The nanobody covered a largely helical surface of a bacterial DUF86 domain-containing protein, where hydrophobic side chains lay among charged and polar ones.

Target sequence: MSGAKNFVMLMRLHCEKVVSKVHGKTYADWVQDENLRDAVCMRLLSLAESIKKYLDVCPTLVETYPDIPWSEIVRFRDKVAHHCAGIDFDLVWQIVETDIPPLSRVIDELLTRENHSL

Starting nanobody: QVQLQESGGGLVQAGGSLRLSCAASGGDGSLPVMAWFRQAPGKAREFAAGIIRVGNSTDYEDSVKGRFTISRDNAKNTMYLQMNSLKPEDTAVYYCAATSHAWFIPEREEDRYKYWGKGTQVTVSS

Folding the sequences together gives this model.
Amino acid sequence: MSGAKNFVMLMRLHCEKVVSKVHGKTYADWVQDENLRDAVCMRLLSLAESIKKYLDVCPTLVETYPDIPWSEIVRFRDKVAHHCAGIDFDLVWQIVETDIPPLSRVIDELLTRENHSL
Amino acid sequence: QVQLQESGGGLVQAGGSLRLSCAASGGDGSLPVMAWFRQAPGKAREFAAGIIRVGNSTDYEDSVKGRFTISRDNAKNTMYLQMNSLKPEDTAVYYCAATSHAWFIPEREEDRYKYWGKGTQVTVSS
Repeated sequence: MSGAKNFVMLMRLHCEKVVSKVHGKTYADWVQDENLRDAVCMRLLSLAESIKKYLDVCPTLVETYPDIPWSEIVRFRDKVAHHCAGIDFDLVWQIVETDIPPLSRVIDELLTRENHSL
Repeated sequence: QVQLQESGGGLVQAGGSLRLSCAASGGDGSLPVMAWFRQAPGKAREFAAGIIRVGNSTDYEDSVKGRFTISRDNAKNTMYLQMNSLKPEDTAVYYCAATSHAWFIPEREEDRYKYWGKGTQVTVSS
């Protein structure tokens, strides 16, 4: 298994964990459940770290999928890592609701491409 | 493809009030963050107020805090800025701005905002 494929598998794992943790949850549930918010935040950190590592070995990712804000995802890790408890969890909910689905589709496509390459 | 249109600007005496509106069209209705920026003559464009689509999260530049109120009607895809106790220093072109994603927000820096309106003039006479 190439190092690049391993990072894509980690990206997929973390996306799947985010999706499963919020499955069936509403915004009202989100507001009331600090453990859920903390768990999702930590998974997004891990996802962003895996993305950073993949970008280091496959920088053409940015040109291939220009609609994904790769640099902003990496910057998100830096901000959350320093101030996880102080993050605006309304923005985290927005990431999960609107930004994770298109990213997850790209990650699935990347994994398919890695399975068919050397 | 997202278009932002400001309205509600004009001339007002110091101490008066104005309400700006920003209507968003042409997208999927998911603008995670919207903000107002303003540019006084000969000055850089600066952040005035910001609002997240969901929840109560707002952010205000110190000089407008307590006088300006940002709000959002998600059903109409419209953001508002209620400006009270206006001062001549508030004279500027006011721009509506929005993001296409929620990563790394809120930031007061204009380069984080993808979509921009053409601006609406607010003039406060003394």

Residues are numbered sequentially along each chain, not by an antibody scheme. All structures were modelled, and every gain, loss or lack of change described here was computed rather than measured.

At the start, the binder's CDR3 lay against target Glu72, Ile73, Phe76, Ile95 and Asp99, while CDR2 reached target Tyr27, Asp88, Asp90, Leu91 and Gln94. Each round made one substitution in the template, the best binder so far, and was compared with it.

## Round 1: Trp103 to Phe

Substituting Trp103 to Phe in CDR3 was predicted to be neutral. The tryptophan packed against target Glu72, Ile73, Phe76, Ile95, Asp99 and Ile100. Phenylalanine lost Ile100 but reached Pro69 and made a backbone hydrogen bond to Asp99, so the smaller ring apparently covered this partly hydrophobic patch adequately. The template kept tryptophan.

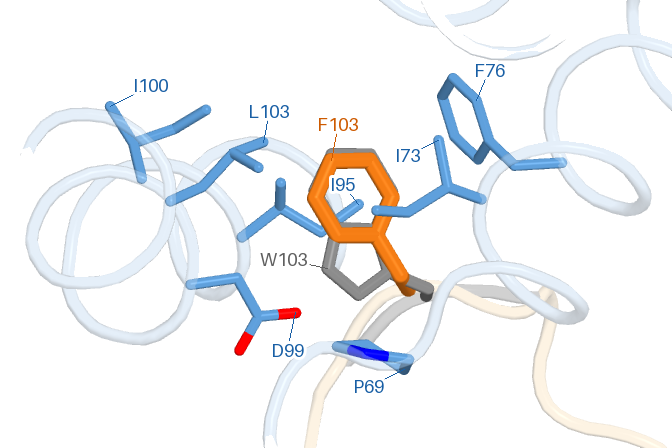
Trp103 to Phe near target Ile73, Phe76 and Ile95, with the old side chain gray, the new one orange and target residues blue. Throughout, dashed lines are the polar contacts of just the one model drawn; the description keeps to bonds found in a majority of the models.

## Round 2: Val54 to Asn

Predicted affinity decreased with Val54 to Asn in CDR2. Valine had rested on target Tyr27 and Gln94, whereas asparagine left Tyr27 and hydrogen-bonded to Asp90 and, through backbone, to Gln94. Binder Ser57 lost its own bond to Asp90, and binder Ile52 left target Leu91. The new polar contacts probably could not repay these losses.

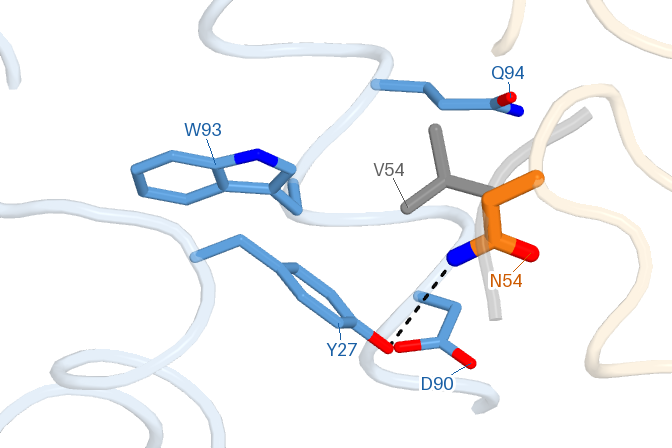
Val54 to Asn beside target Tyr27, Asp90 and Gln94.

## Round 3: His101 to Lys

His101 to Lys in CDR3 was predicted to be strongly deleterious. Histidine had packed on target Pro69 and Glu72, but the lysine variant could not be placed reliably. A flat ring may suit this spot better than a flexible, charged chain, despite the neighbouring acid.

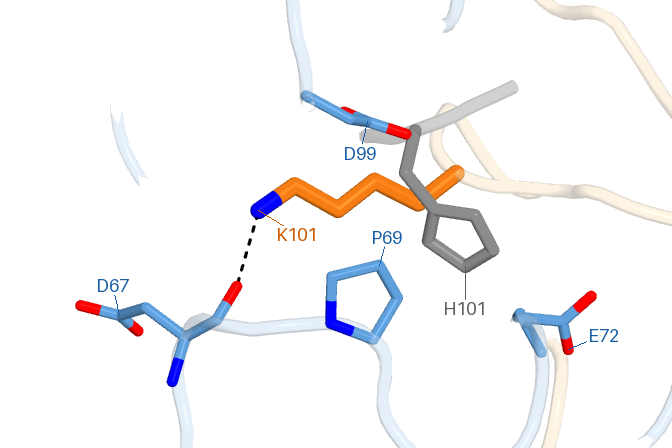
His101 to Lys near target Pro69 and Glu72.

## Round 4: Pro32 to Tyr

In CDR1, Pro32 to Tyr was predicted to impair binding severely. Proline only grazed target Gln94 and Thr98. With tyrosine no trustworthy complex emerged, leaving crowding or an altered loop as possible causes.

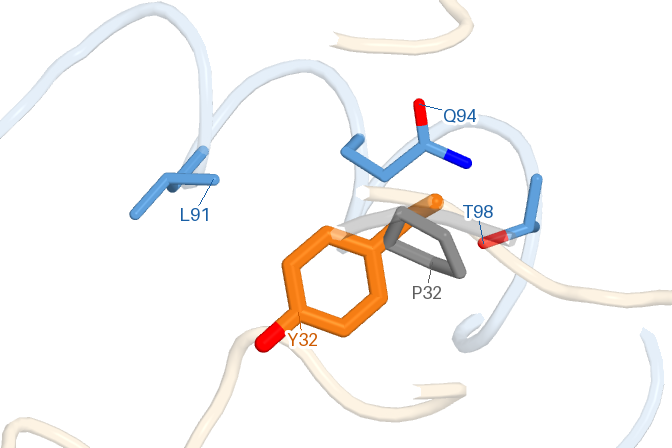
Pro32 to Tyr near target Gln94 and Thr98.

## Round 5: Ala102 to Tyr

The CDR3 variant Ala102 to Tyr was far inferior by the score. Alanine sat against target Gln94 and Ile95, with a backbone hydrogen bond to Asp99. The variant's binding mode was uncertain, but so close an approach plausibly left no room for a ring.

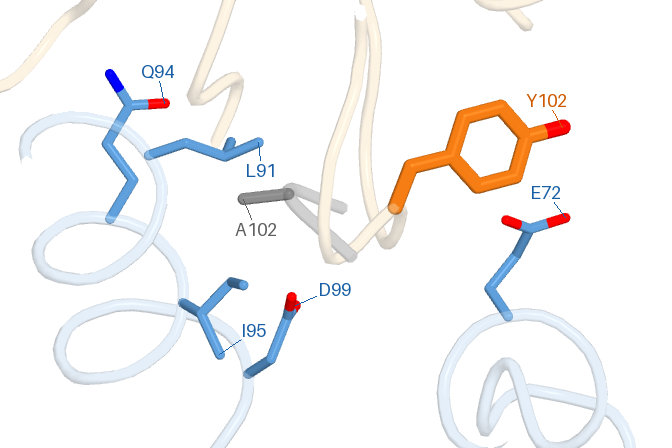
Ala102 to Tyr near target Gln94, Ile95 and Asp99.

## Round 6: Phe104 to Ile

Phe104 to Ile in CDR3 was predicted to strengthen binding. Neither side chain made much contact: phenylalanine brushed target Glu72, and isoleucine brushed Leu91. However, binder Ser57 gained packing on target Asp90, and binder Pro106 on target Asp88, suggesting that the smaller, branched residue helped the loops settle. This variant became the template.

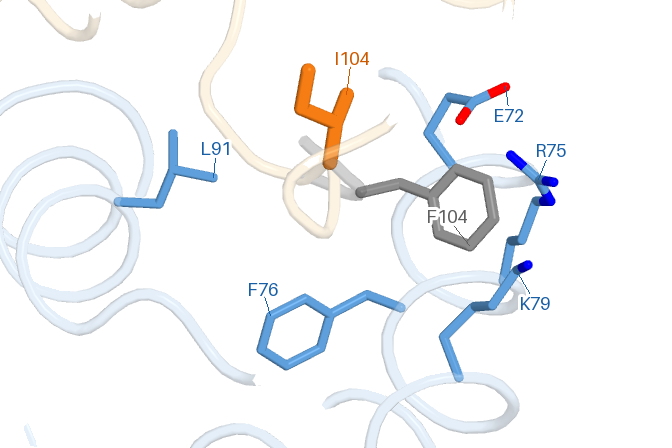
Phe104 to Ile near target Glu72 and Leu91.

## Round 7: Arg53 to Ser

Arg53 to Ser in CDR2 left predicted affinity essentially unchanged. A hydrogen bond to target Gln94 replaced packing on that residue, while binder Pro106 lost contact with target Asp88 and Leu91. The long, positive side chain seemed dispensable, but the template retained it.

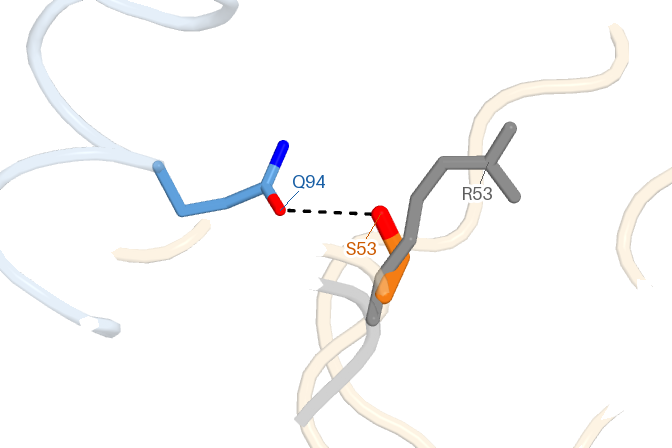
Arg53 to Ser beside target Gln94.

## Round 8: Glu107 to Val

With Glu107 to Val in CDR3, predicted affinity increased. A salt bridge to target Lys79 gave way to marginal contact with Leu91. Binder Ile105 and Arg112 gained packing on target Ile87 and Glu72, respectively, while binder Pro106 lost packing and Ser57 its hydrogen bond to target Asp90. Exposed salt bridges often contribute little because water competes for both charges, though these mixed changes did not clearly explain the gain. Val107 was carried forward.

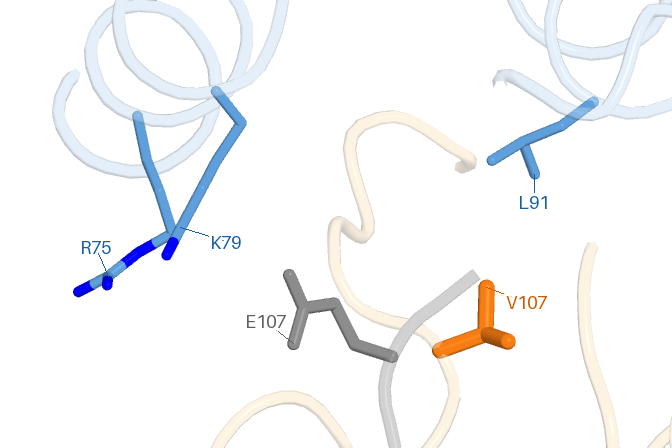
Glu107 to Val near target Lys79 and Leu91.

## Round 9: Trp103 to Phe

On the updated template, Trp103 to Phe was predicted to be neutral. The ring kept its partners except target Ile100, while binder Pro32 and Arg53 gained packing on target Thr98 and Gln94, respectively. Either aromatic appeared to serve, and tryptophan stayed.

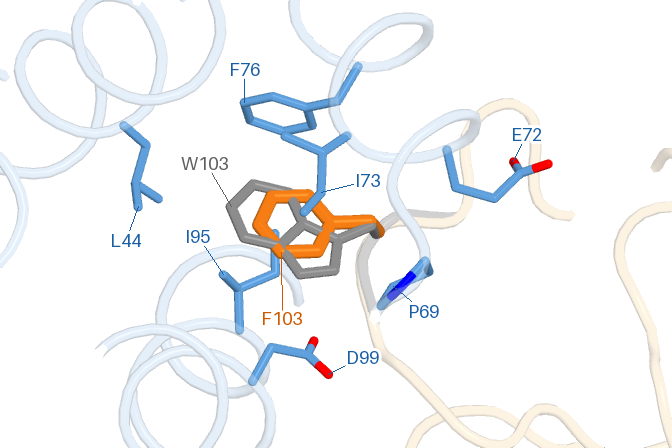
Trp103 to Phe among target Ile73, Phe76 and Ile95.

## Round 10: Val54 to Phe

Val54 to Phe was predicted to weaken binding. Valine by now packed on target Tyr27, Trp93 and Gln94, with a backbone hydrogen bond to Gln94; phenylalanine merely skimmed Asp90 and Gln94. Taken with the asparagine result, this suggested a site needing a side chain both compact and nonpolar.

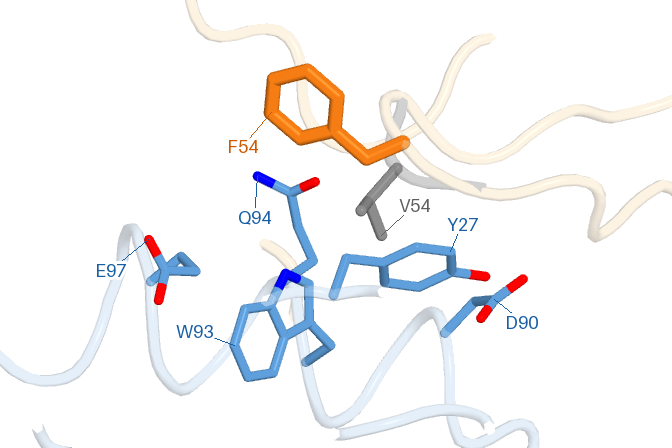
Val54 to Phe near target Tyr27, Trp93 and Gln94.

## Round 11: Ile105 to Pro

Ile105 to Pro in CDR3 was predicted to be deleterious. Isoleucine spanned target Phe76, Lys79, Ile87 and Leu91, of which proline kept only Leu91. Binder Ala102 gained contact with that leucine, but binder Arg112 lost packing on target Glu72. Proline probably lacked the reach to cover this mostly hydrophobic patch.

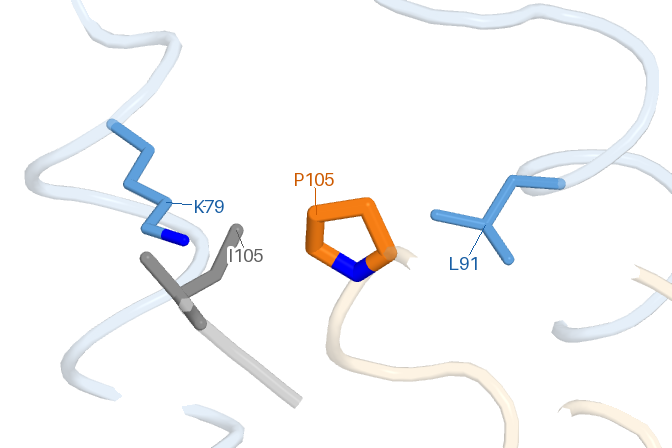
Ile105 to Pro near target Lys79 and Leu91, with the old binder laid onto the new pose.

## Round 12: Pro32 to Ile

Pro32 to Ile was inferior by the score. Isoleucine preserved packing on target Gln94 and added Thr98, so the contacts did not account for the decline. As tyrosine had also fared poorly, proline may have mattered for the shape of CDR1.

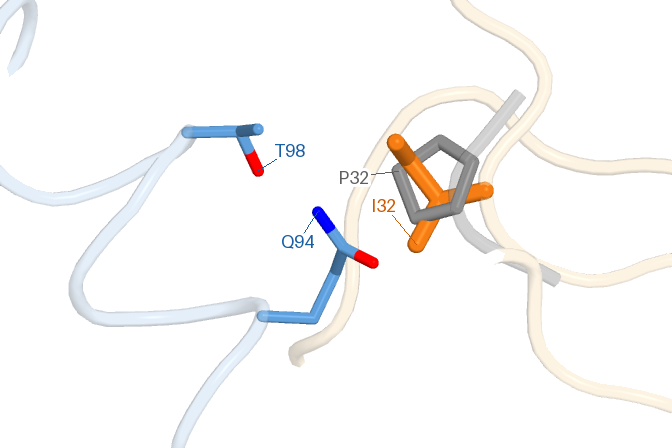
Pro32 to Ile beside target Gln94 and Thr98.

## Round 13: Pro106 to Ser

Pro106 to Ser in CDR3 was predicted to improve binding. Proline had scarcely met target Lys79, and serine scarcely met Leu91. Elsewhere, binder Trp103 gained a hydrogen bond to target Asp99, while binder Ile52 and Ser57 left target Asp88 for Gln94 and Asp90, respectively. Releasing proline's backbone constraint may have allowed a better fit. Ser106 entered the template.

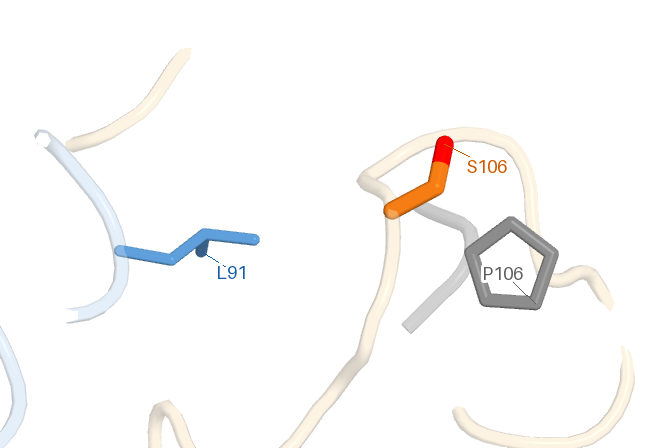
Pro106 to Ser near target Leu91, with the old binder laid onto the new pose.

## Round 14: Arg53 to Met

Arg53 to Met made no appreciable difference to predicted affinity and was not adopted. Methionine packed on target Gln94, which arginine had only brushed, but covering this polar side chain apparently added little.

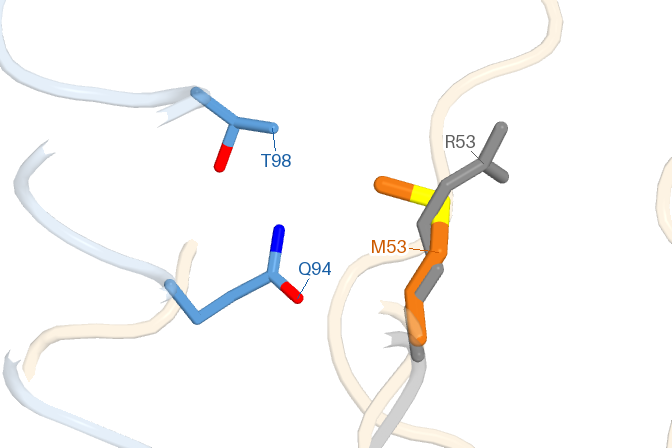
Arg53 to Met near target Gln94 and Thr98.

## Round 15: Arg112 to Ser

Predicted affinity decreased after Arg112 to Ser in CDR3. Arginine formed a salt bridge with target Glu72 and packed on Arg75 despite their like charges; serine made no stable contact. Binder Trp103 also lost its hydrogen bond to target Asp99, and binder Ile105 its packing on target Phe76. The arginine may therefore have anchored the wider loop.

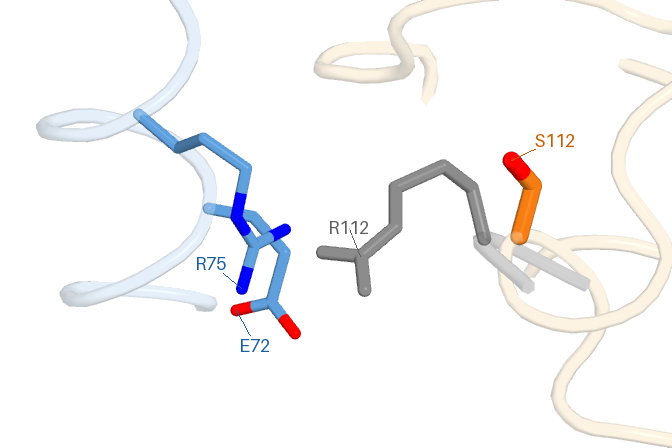
Arg112 to Ser near target Glu72 and Arg75.

## Round 16: Arg53 to Ser

Arg53 to Ser was predicted to be neutral on this template. A backbone hydrogen bond to target Gln94 replaced a glancing contact, consistent with side-chain identity mattering little here. Arginine remained.

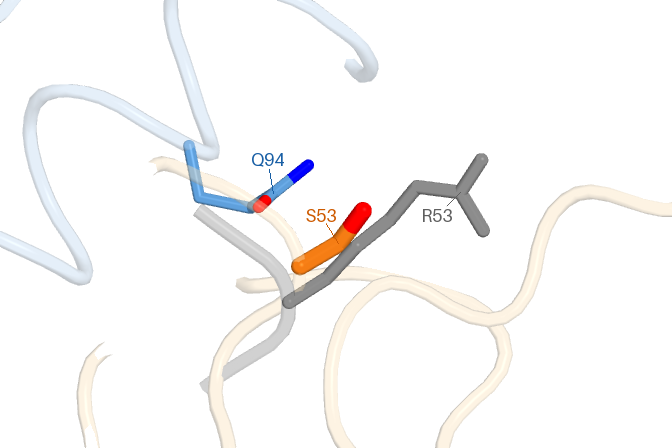
Arg53 to Ser next to target Gln94.

## Round 17: Gly55 to Asn

Gly55 to Asn in CDR2 was comparable to the template by the score and was not kept. Asparagine packed on target Tyr27, which glycine had hardly reached, but this seemingly peripheral contact brought no evident benefit.

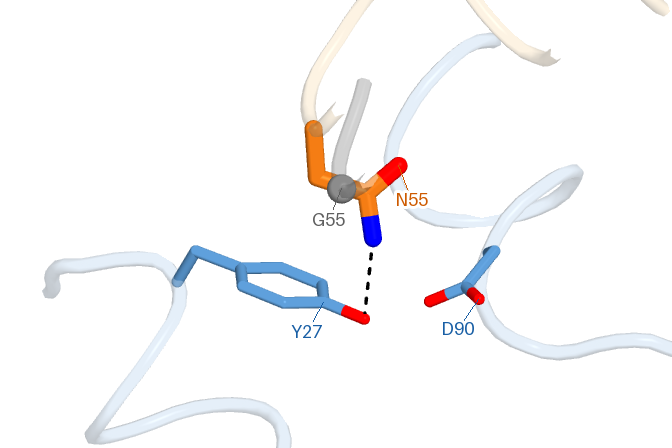
Gly55 to Asn near target Tyr27 and Asp90.

## The resulting design and the target's preferences

The best design arose in round 13, combining Phe104 to Ile, Glu107 to Val and Pro106 to Ser. It was far superior to the starting nanobody by the score, and its interface was modelled with confidence.

Final sequence: QVQLQESGGGLVQAGGSLRLSCAASGGDGSLPVMAWFRQAPGKAREFAAGIIRVGNSTDYEDSVKGRFTISRDNAKNTMYLQMNSLKPEDTAVYYCAATSHAWIISVREEDRYKYWGKGTQVTVSS

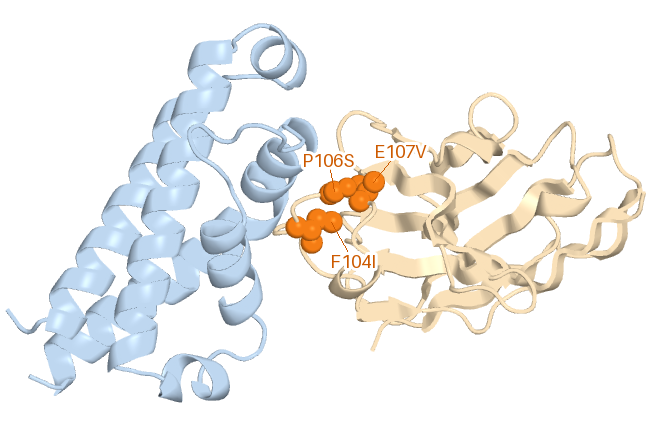
The final complex, with the target pale blue, the binder pale orange and side chains differing from the start as orange spheres.

The predictions favored an aromatic residue, Trp or Phe, at binder position 103 against target Ile73, Phe76 and Ile95, preceded by His101 on target Pro69 and Glu72 and a small Ala102 against target Gln94 and Ile95. They also favored hydrophobic reach from binder Ile105 to target Phe76, compact Val54 against target Tyr27 and Trp93, and proline at binder position 32. Binder Arg112 paired with target Glu72 appeared worth keeping, whereas the salt bridge to target Lys79 was dispensable. The final model also paired binder Glu109 with target Arg75, and binder Ile52 and Ser57 with target Asp90, although these positions were never varied.

Within CDR3, the predictions preferred Ile104, Ser106 and Val107, probably more for how they seated the loop than for their own contacts. Binder positions 53 and 55 tolerated the changes tried. They argued against larger side chains at 32 and 102, Asn or Phe at 54, Lys at 101, Pro at 105 and shortening Arg112 to Ser.